# Substitutions in an antibody Fv directed at the toxin RelE

The target is the archaeal addiction module toxin RelE: MYNLDIKPEADKIFSKLSKKNKKQLAIIYKKIEEIRNNPEHDYKFLRTPLQSFKRVHIDKHFVLIFKIDHENEIVDIYYFDHHDKVYEWQPKE

Starting Fv, with the heavy and light chains each numbered sequentially: VH: QVQLVQSGAEVKKPGASVKVSCKAFGYTFAYRDVHWVRQAPGQGLEWVGWIDPDGGDTNYAQKFQGRVTMTRDTSISTAYMELSRLRSDDTAVYYCARGGPLLGALDIWGQGTMVTVSS VL: DIQMTQSPSSVSASVGDRVTIACRASESVDLFLNWYQQRPGKAPQLLIYAVPQLHSGVPSRFSGSGSGTDFTLTINSLQPEDFATYYCQQNFSDEHTFGGGTKLEIK

Predicted starting complex, target first:
């Protein structure tokens, strides 16, 4: 199982969800565990300009954005938002 | 290194107030909630509440509502818990602990502050 | 609020033993169940969060299981440093609550 790294922006989003929508946060963490156990699965990429990022759907309307570092065996979690808002996201390092 | 450092022990009389501080090191203070948990001598853990340093929102256990006030000073990365109208059964070690995106789990704890309330 | 019941309240065991500690919630807490270890005179430390997730640096002899209302902490091959008090905690509801604790003593 790959290690988990939650980037600062996702960290803040998940902190807010822990207060406002615990059920959705639990779904997100179950999906993260699935990704960490199946890092070789062909996850879909976002489109340009975010094409370096992988995504999965959460519920019908939300997207979890991540990368997989196979060299270091890490799943890096970057962002979570409604699918209508994802291409407004400007990644921060 | 990530740590929480609390103020020193307090001795108070019934009816007084106490204010305990909790200074954060090694992480962005505004990004994680600070929880307060107490432990009476020989007893278990009791959750008091949390403060979100980003904006100062709070949530208190019903038992303490009206007697506890949690605040923070983001300029010095410090959280505070003030408990008023102290009673002898408020005698306990008071811990601060960091919470947040680990589904609210308390991953870093302060060393504890003994508060003794005696007549 | 949600009541957390731990059993047993204490247990005596030997180094190398397998120990299980139970925690029951009065209503479902989903995955929002955490386990803490408190050694005598020390602050608690996180062991397991959002059952069954093992906190960083915690030995693999610790494991958590369960969901909903019934949870267990298992320690395989007990070590001298494992003699401590263990607490479950739910953080599903707005009022977070701890179990009463289970003291693990050397036999």
């Amino acid at each position: 199982m790959y290690n988990l790294d939650i980037k600062p922006e996702a960290d803040k989003i998940f902190s807010k969800l822990s207060k406002k929508n615990k059920k959705q946060l639990a779904i997100i963490y179950k999906k993260i565990e699935e990704i960490r156990n199946n890092p070789e699965h062909d996850y879909k990429f976002l489109r340009t300009p975010l094409q370096s990022f992988k995504r999965v759907h959460i519920d019908k309307h939300f997207v979890l954005i991540f990368k997989i570092d196979h060299e270091n065996e890490i799943v890096d979690i970057y962002y979570f938002d409604h699918h209508d808002k994802v291409y407004e996201w400007q990644p921060k390092e | 290194q990530v740590q929480l450092v609390q103020s020193g022990a307090e001795v108070k009389k019934p009816g007084a107030s106490v204010k305990v501080s909790c200074k954060a090191f090694g992480y962005t203070f505004a990004y994680r909630d600070v929880h307060w948990v107490r432990q009476a001598p020989g007893q278990g853990l009791e959750w008091v509440g949390w403060i979100d340093p980003d904006g100062g929102d709070t949530n208190y256990a019903q038992k303490f509502q009206g007697r506890v006030t949690m605040t923070r000073d983001t300029s010095i990365s410090t959280a505070y818990m003030e408990l008023s109208r102290l009673r002898s059964d408020d005698t306990a070690v008071y811990y601060c602990a960091r919470g947040g995106p680990l589904l609210g789990a308390l991953d870093i704890w302060g060393q504890g502050t003994m508060v003794t309330v005696s007549s | 609020d949600i009541q957390m019941t731990q059993s047993p309240s204490s247990v005596s065991a030997s180094v190398g033993d397998r120990v299980t500690i139970a925690c029951r919630a009065s209503e479902s807490v989903d995955l929002f169940l955490n386990w803490y270890q408190q050694r005598p005179g020390k602050a608690p430390q996180l062991l397991i969060y959002a059952v069954p997730q093992l906190h960083s640096g915690v030995p693999s002899r610790f494991s958590g299981s369960g969901s909903g209302t019934d949870f267990t902490l298992t320690i395989n091959s007990l070590q001298p440093e494992d003699f401590a008090t263990y607490y479950c905690q739910q953080n599903f509801s707005d009022e977070h609550t701890f179990g009463g604790g289970t003291k693990l003593e050397i036999k």

All structures and effects on binding described here come from computed models of the complex rather than from measurements.

Round 1. Heavy Trp50Pro replaces a CDR-H2 ring that lies against target Lys19. Carrying this substitution, the modelled complex appears less stable than that of the starting design, which remains the parent sequence. Proline makes no lasting contact, although light Gln53 gains a hydrogen bond to target Arg36. The broad indole probably gives the lysine's aliphatic stem a surface that proline cannot supply.

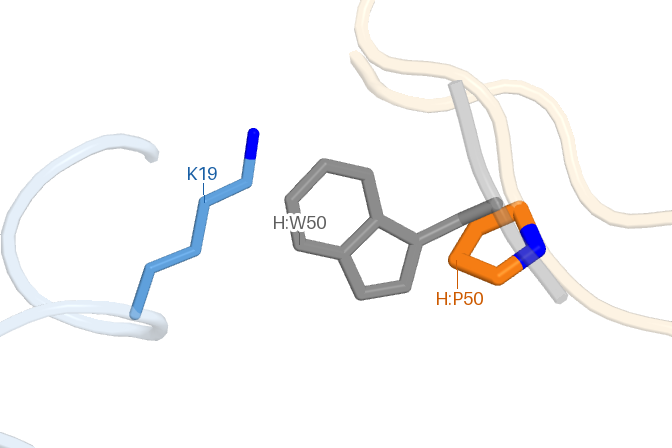
Heavy Trp50Pro beside target Lys19, with the old side chain gray, the new one orange and the target blue. Throughout, dashed lines are the polar contacts of just the one model drawn; the text counts only contacts that most of the models share.

Round 2. Light Phe32Glu + Phe92Trp changes a CDR-L1 ring resting on target Lys22 and Ala26 and a CDR-L3 ring that grazes the same lysine. The variant is predicted to perform far worse than the parent sequence and is dropped. No reliable binding arrangement emerges. Lost nonpolar packing or the bulk of tryptophan could be responsible.

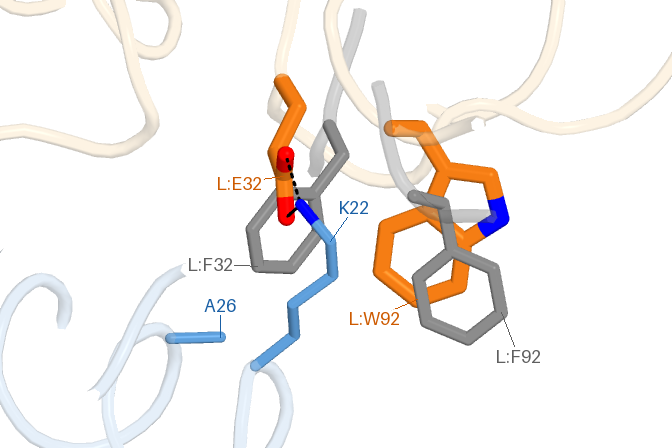
Light Phe32Glu + Phe92Trp with target Lys22 and Ala26.

Round 3. Heavy Tyr31Phe + light Phe32Tyr removes a hydroxyl from the CDR-H1 ring touching target Pro8 and adds one to the ring over target Lys22 and Ala26. According to the prediction, the pair makes the binder better at holding the target, and both are kept. Heavy Phe31 contacts target Pro8 and Lys12, and its backbone hydrogen-bonds to target Ser15. Light Tyr32 stays against target Lys22 and hydrogen-bonds to that residue's backbone. Either substitution may account for the gain.

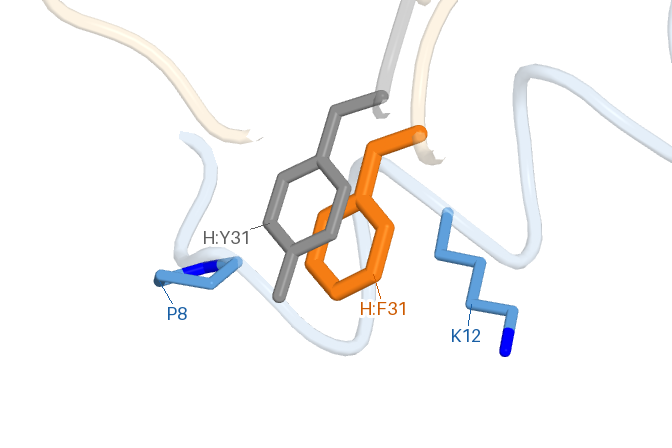
Heavy Tyr31Phe with target Pro8 and Lys12.

Round 4. Heavy Gly104Leu adds a side chain where CDR-H3 just brushes target Ser18. The computed complex appears less stable, so glycine stays. Leucine finds no consistent partner, while heavy Phe31 loses its bond to target Ser15 and heavy Asp33 its packing against target Lys19. A bulky nonpolar group here may disturb the neighboring loop.

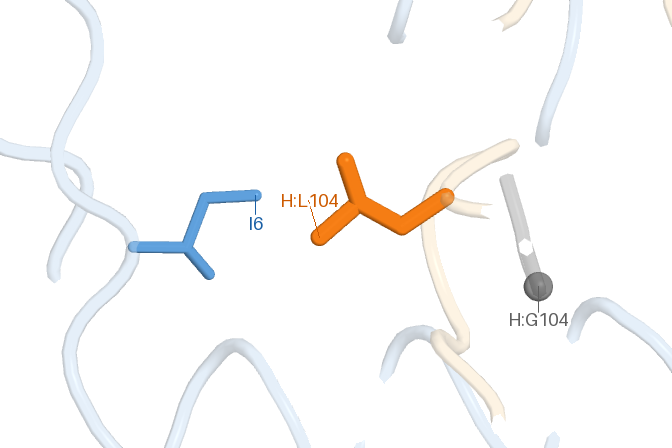
Heavy Gly104Leu near target Ile6, with the old binder laid onto the new pose.

Round 5. Light Asp30Asn + Gln53Lys alters a CDR-L1 residue at the edge of target Ala26 and a CDR-L2 residue hydrogen-bonded to target Glu33. The variant is expected to outperform the parent sequence and replaces it. Light Lys53 forms a salt bridge with target Glu33, light Asn30 remains peripheral, and light Leu31 settles onto target Ala26. Heavy Phe31 and Asp33 give up some contacts. Charge pairing is a plausible cause, though the two substitutions are not tested apart.

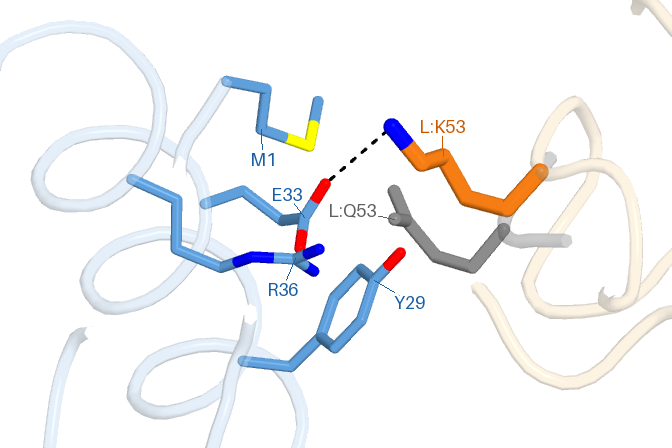
Light Gln53Lys with target Met1, Tyr29, Glu33 and Arg36.

Round 6. Heavy Leu102Met changes the CDR-H3 residue nestled among target Ile6, Phe14 and Tyr29. According to the prediction, it makes the binder worse at holding the target, and leucine is retained. Methionine keeps these partners and also reaches target Ile32, so the contacts do not explain the decline.

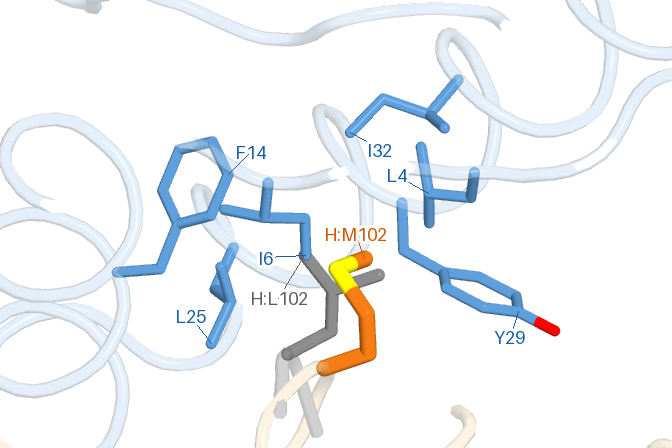
Heavy Leu102Met among target Leu4, Ile6, Phe14, Leu25, Tyr29 and Ile32.

Round 7. Heavy Gly104Asp places a carboxylate at a position that now has no persistent target contact. With it, the modelled complex appears more stable, and the substitution joins the parent sequence. Aspartate has no steady partner either. Light Tyr32 gains contact with target Ala26, while heavy Asp54 loses its salt bridge to target Lys12. The benefit is presumably indirect, perhaps through loop shape or attraction to the lysine-rich target.

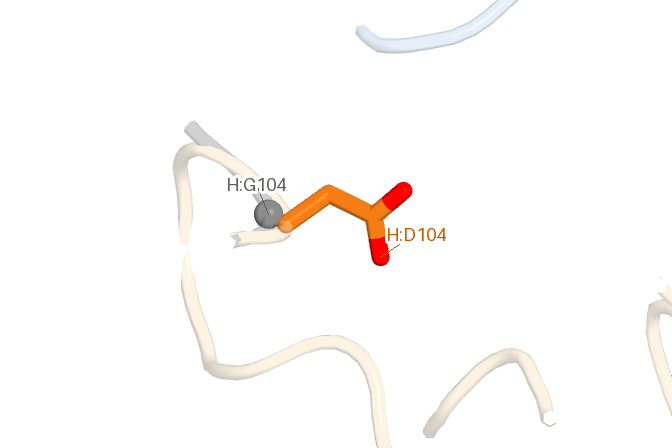
Heavy Gly104Asp, with no target residue close enough to be drawn.

Round 8. Heavy Leu102Met is tried in the new parent sequence, where leucine touches target Ile6, Phe14, Tyr29 and Ile32. The variant is predicted to perform far worse and is discarded. Methionine contacts only target Leu4 and Tyr29, and light Leu31 and Tyr32 lose packing around target Ala26. Poorer nonpolar fit seems to outweigh the polar bonds gained by heavy Phe31 and Asp54.

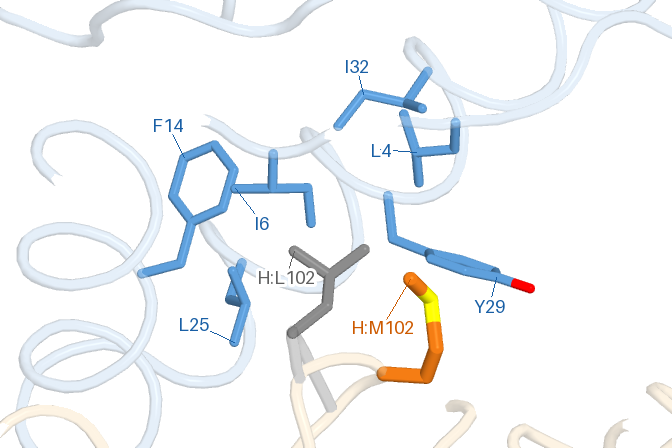
Heavy Leu102Met with target Leu4, Ile6, Phe14, Leu25, Tyr29 and Ile32.

Round 9. Heavy Arg32Lys + light Phe92His changes the CDR-H1 salt-bridge partner of target Asp11 and a ring now lying along target Lys22 and Lys23. In the prediction, the pair makes the binder far worse at holding the target, and neither is kept. Lysine preserves the bridge, but histidine only skims target Lys22, and light Tyr32 leaves target Ala26. New salt bridges from heavy Asp52 and Asp54 apparently fail to compensate. Lost light-chain packing is a likely cause, although arginine itself may also matter.

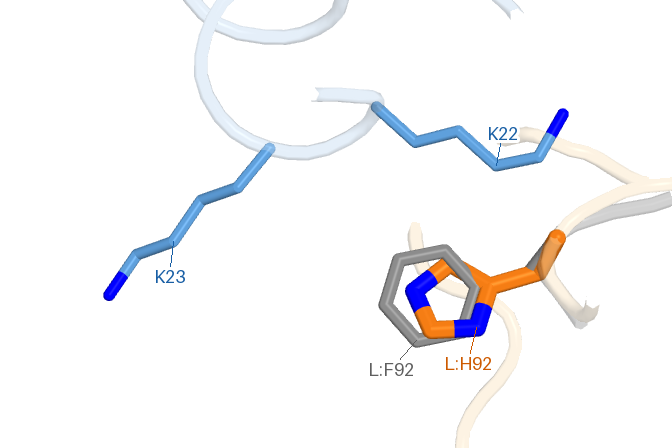
Light Phe92His with target Lys22 and Lys23.

Round 10. Light Lys53Met + Asn91Val replaces the lysine paired with target Glu33 and a CDR-L3 residue whose backbone hydrogen-bonds to target Lys22. The computed complex appears far less stable, and the parent sequence stands. The binder cannot be placed with any certainty. Methionine cannot form the salt bridge, and branched valine may distort the bonding backbone, but their effects cannot be separated.

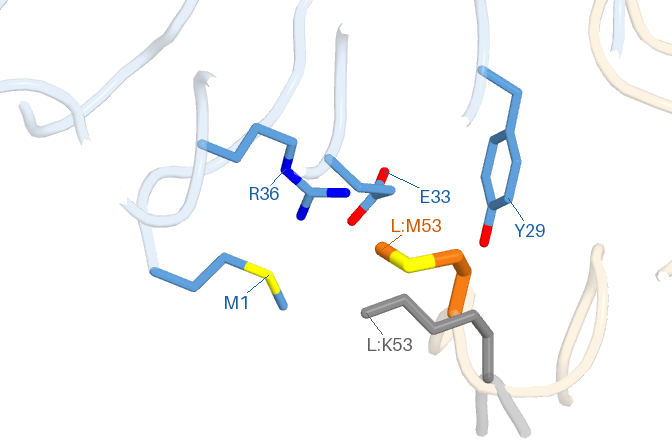
Light Lys53Met with target Met1, Tyr29, Glu33 and Arg36.

Round 11. Heavy Pro53Arg + Leu102Met changes a CDR-H2 proline with no regular partner and the leucine touching target Ile6, Phe14, Tyr29 and Ile32. The variant is predicted to perform better, and both substitutions are carried forward. Arginine forms a salt bridge with target Asp11 and leans on target Lys12, while methionine adds target Leu25 and Ile28 to leucine's contacts. Heavy Phe31 loses its packing against target Pro8, and heavy Asp52 its bridge to target Lys19. Only arginine distinguishes this variant from that of round 8, so it accounts for the reversal, possibly by anchoring an orientation in which methionine fits.

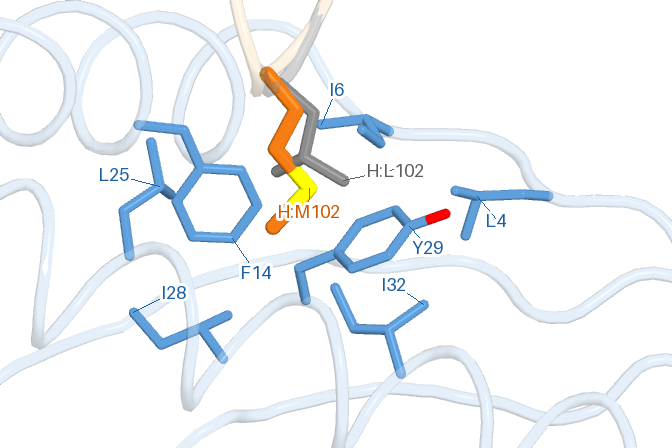
Heavy Leu102Met among target Ile6, Phe14, Leu25, Ile28, Tyr29 and Ile32.

Round 12. Light Tyr32His + Phe92Val alters both rings around target Lys22, which also touch target Ala26 and Lys23, respectively. According to the prediction, the binder becomes far worse at holding the target, and the pair is rejected. No dependable model of the complex results. The smaller side chains probably cover the lysine stems too poorly.

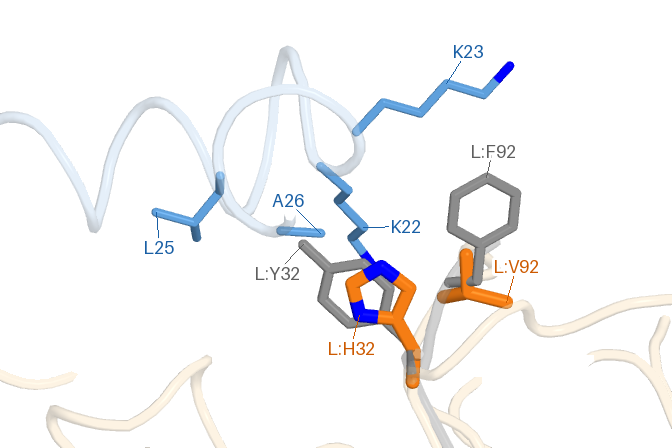
Light Tyr32His + Phe92Val with target Lys22, Lys23, Leu25 and Ala26.

Round 13. Heavy Asp52Thr + light Tyr32Glu replaces an aspartate grazing target Lys19 and the tyrosine that engages target Lys22 and Ala26. The modelled complex appears far less stable, so neither is adopted. Its geometry is too uncertain to read contacts from. As in rounds 2 and 12, suspicion falls on losing the six-membered ring at light position 32, although that change is not isolated.

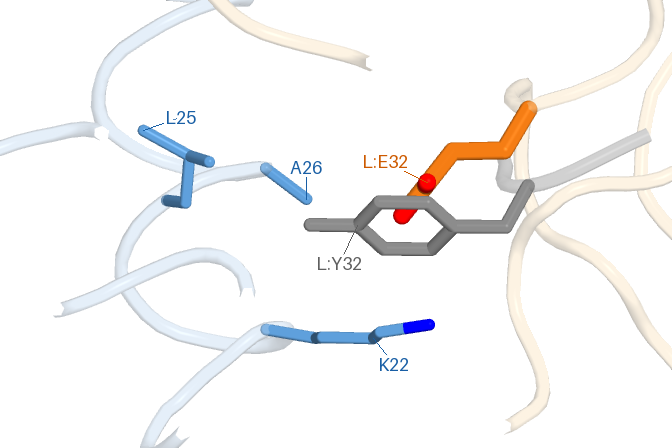
Light Tyr32Glu with target Lys22, Leu25 and Ala26.

Round 14. Heavy Asp33Phe replaces a CDR-H1 carboxylate that forms a salt bridge with target Lys19. The variant is expected to perform on par with the parent sequence, which is retained. Phenylalanine lies against the lysine, heavy Asp52 takes over the bridge, and heavy Arg53 gains a hydrogen bond and packing with target Ser15. These gains appear to balance the loss.

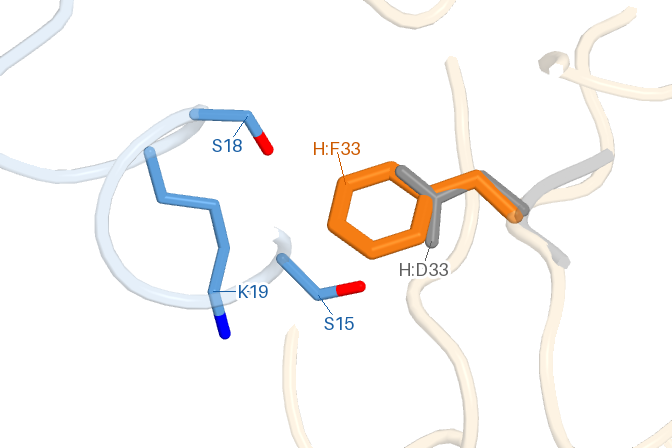
Heavy Asp33Phe with target Ser15, Ser18 and Lys19.

Round 15. Heavy Arg32Glu + Asp33Phe changes the salt-bridge partners of target Asp11 and Lys19. The prediction has the binder holding the target less well, and the pair is set aside. Glutamate makes no sustained contact, while phenylalanine covers target Ser15, Ser18 and Lys19, and heavy Asp52 and Asp57 pair with that lysine. Since heavy Asp33Phe alone is about neutral, the charge reversal near target Asp11 is the probable cause.

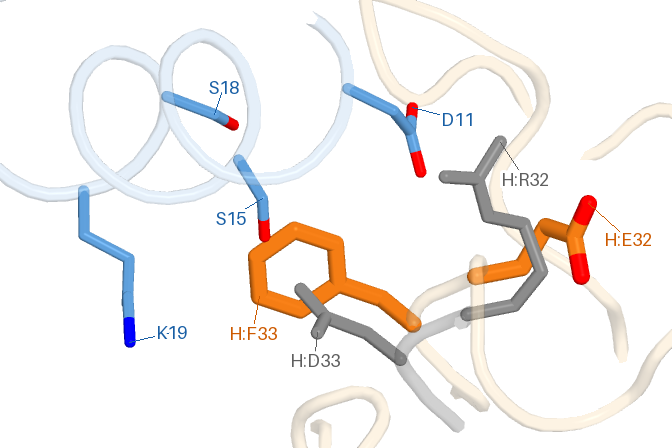
Heavy Arg32Glu + Asp33Phe with target Asp11, Ser15, Ser18 and Lys19.

Round 16. Heavy Phe31Ser + Arg32Tyr replaces a ring in marginal contact with target Pro8 and Asp11, and the arginine paired with that aspartate. The computed complex appears less stable, leaving the parent sequence unchanged. Neither new residue engages the target consistently, and heavy Arg53 slips off target Lys12. Together with round 15, this suggests that the missing salt bridge is costly.

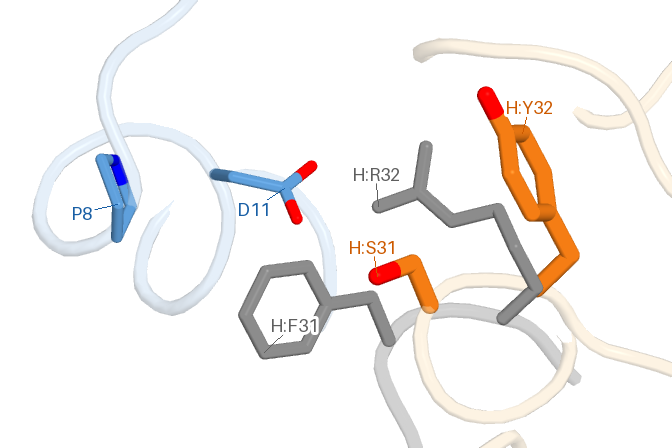
Heavy Phe31Ser + Arg32Tyr with target Pro8 and Asp11.

Round 17. Heavy Asp52Gly + Arg53Gly changes an aspartate at the fringe of target Lys19 and the arginine contacting target Asp11 and Lys12. The variant is predicted to perform far worse and is not kept. The arginine's contacts vanish, and heavy Met102 withdraws from target Ile6, Phe14 and Leu25, although heavy Phe31 recovers earlier contacts. This supports the inference that arginine helps to seat methionine.

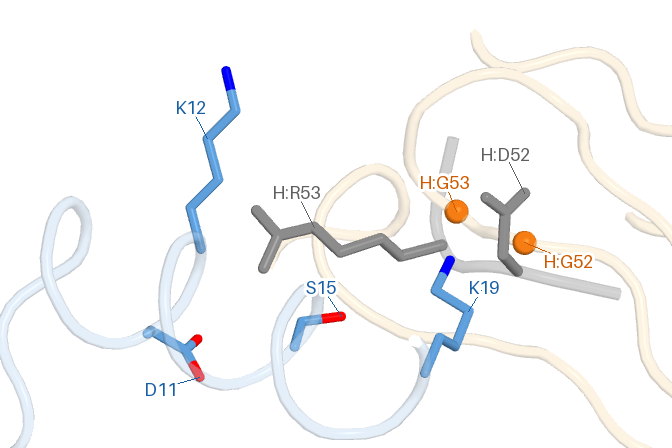
Heavy Asp52Gly + Arg53Gly with target Asp11, Lys12, Ser15 and Lys19.

The best design is that of round 11, carrying heavy Tyr31Phe + Pro53Arg + Leu102Met + Gly104Asp and light Asp30Asn + Phe32Tyr + Gln53Lys. It is predicted to bind far better than the starting Fv, and its interface is modelled with confidence.

Final sequence: VH: QVQLVQSGAEVKKPGASVKVSCKAFGYTFAFRDVHWVRQAPGQGLEWVGWIDRDGGDTNYAQKFQGRVTMTRDTSISTAYMELSRLRSDDTAVYYCARGGPMLDALDIWGQGTMVTVSS VL: DIQMTQSPSSVSASVGDRVTIACRASESVNLYLNWYQQRPGKAPQLLIYAVPKLHSGVPSRFSGSGSGTDFTLTINSLQPEDFATYYCQQNFSDEHTFGGGTKLEIK

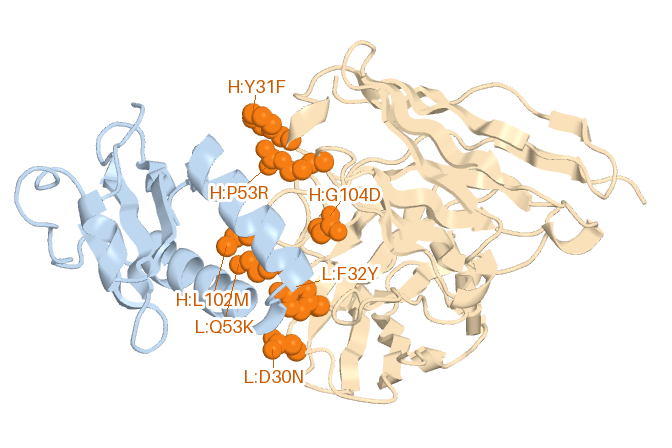
The whole final complex, with the target pale blue, the binder pale orange and side chains that differ from the start as orange spheres.

The predictions favor a binder that covers the target's nonpolar patch and matches the charges around it. Heavy Met102 and Leu103 cover the patch formed by target Ile6, Phe14, Leu25, Ile28, Tyr29 and Ile32, with light Leu31 and Ala50 also meeting that tyrosine. Leucine is preferred at heavy 102 while heavy 53 is proline, and methionine succeeds only alongside heavy Arg53.

Among the charges, the models favor arginines at heavy 32 and 53 for target Asp11, and lysine at light 53 for target Glu33. Target Lys19 is best served by heavy Trp50 and a nearby carboxylate, with heavy 33 accepting either aspartate or phenylalanine. Target Lys22 is held by the rings of light Tyr32 and Phe92 and the backbone of light Asn91. Aspartate is favored at heavy 104 despite having no steady contact.

The predictions argue against proline at heavy 50 and leucine at heavy 104. On the evidence of paired substitutions, they also disfavor removing the positive charges that face target Asp11 and Glu33, or exchanging the two light-chain rings for smaller or charged side chains.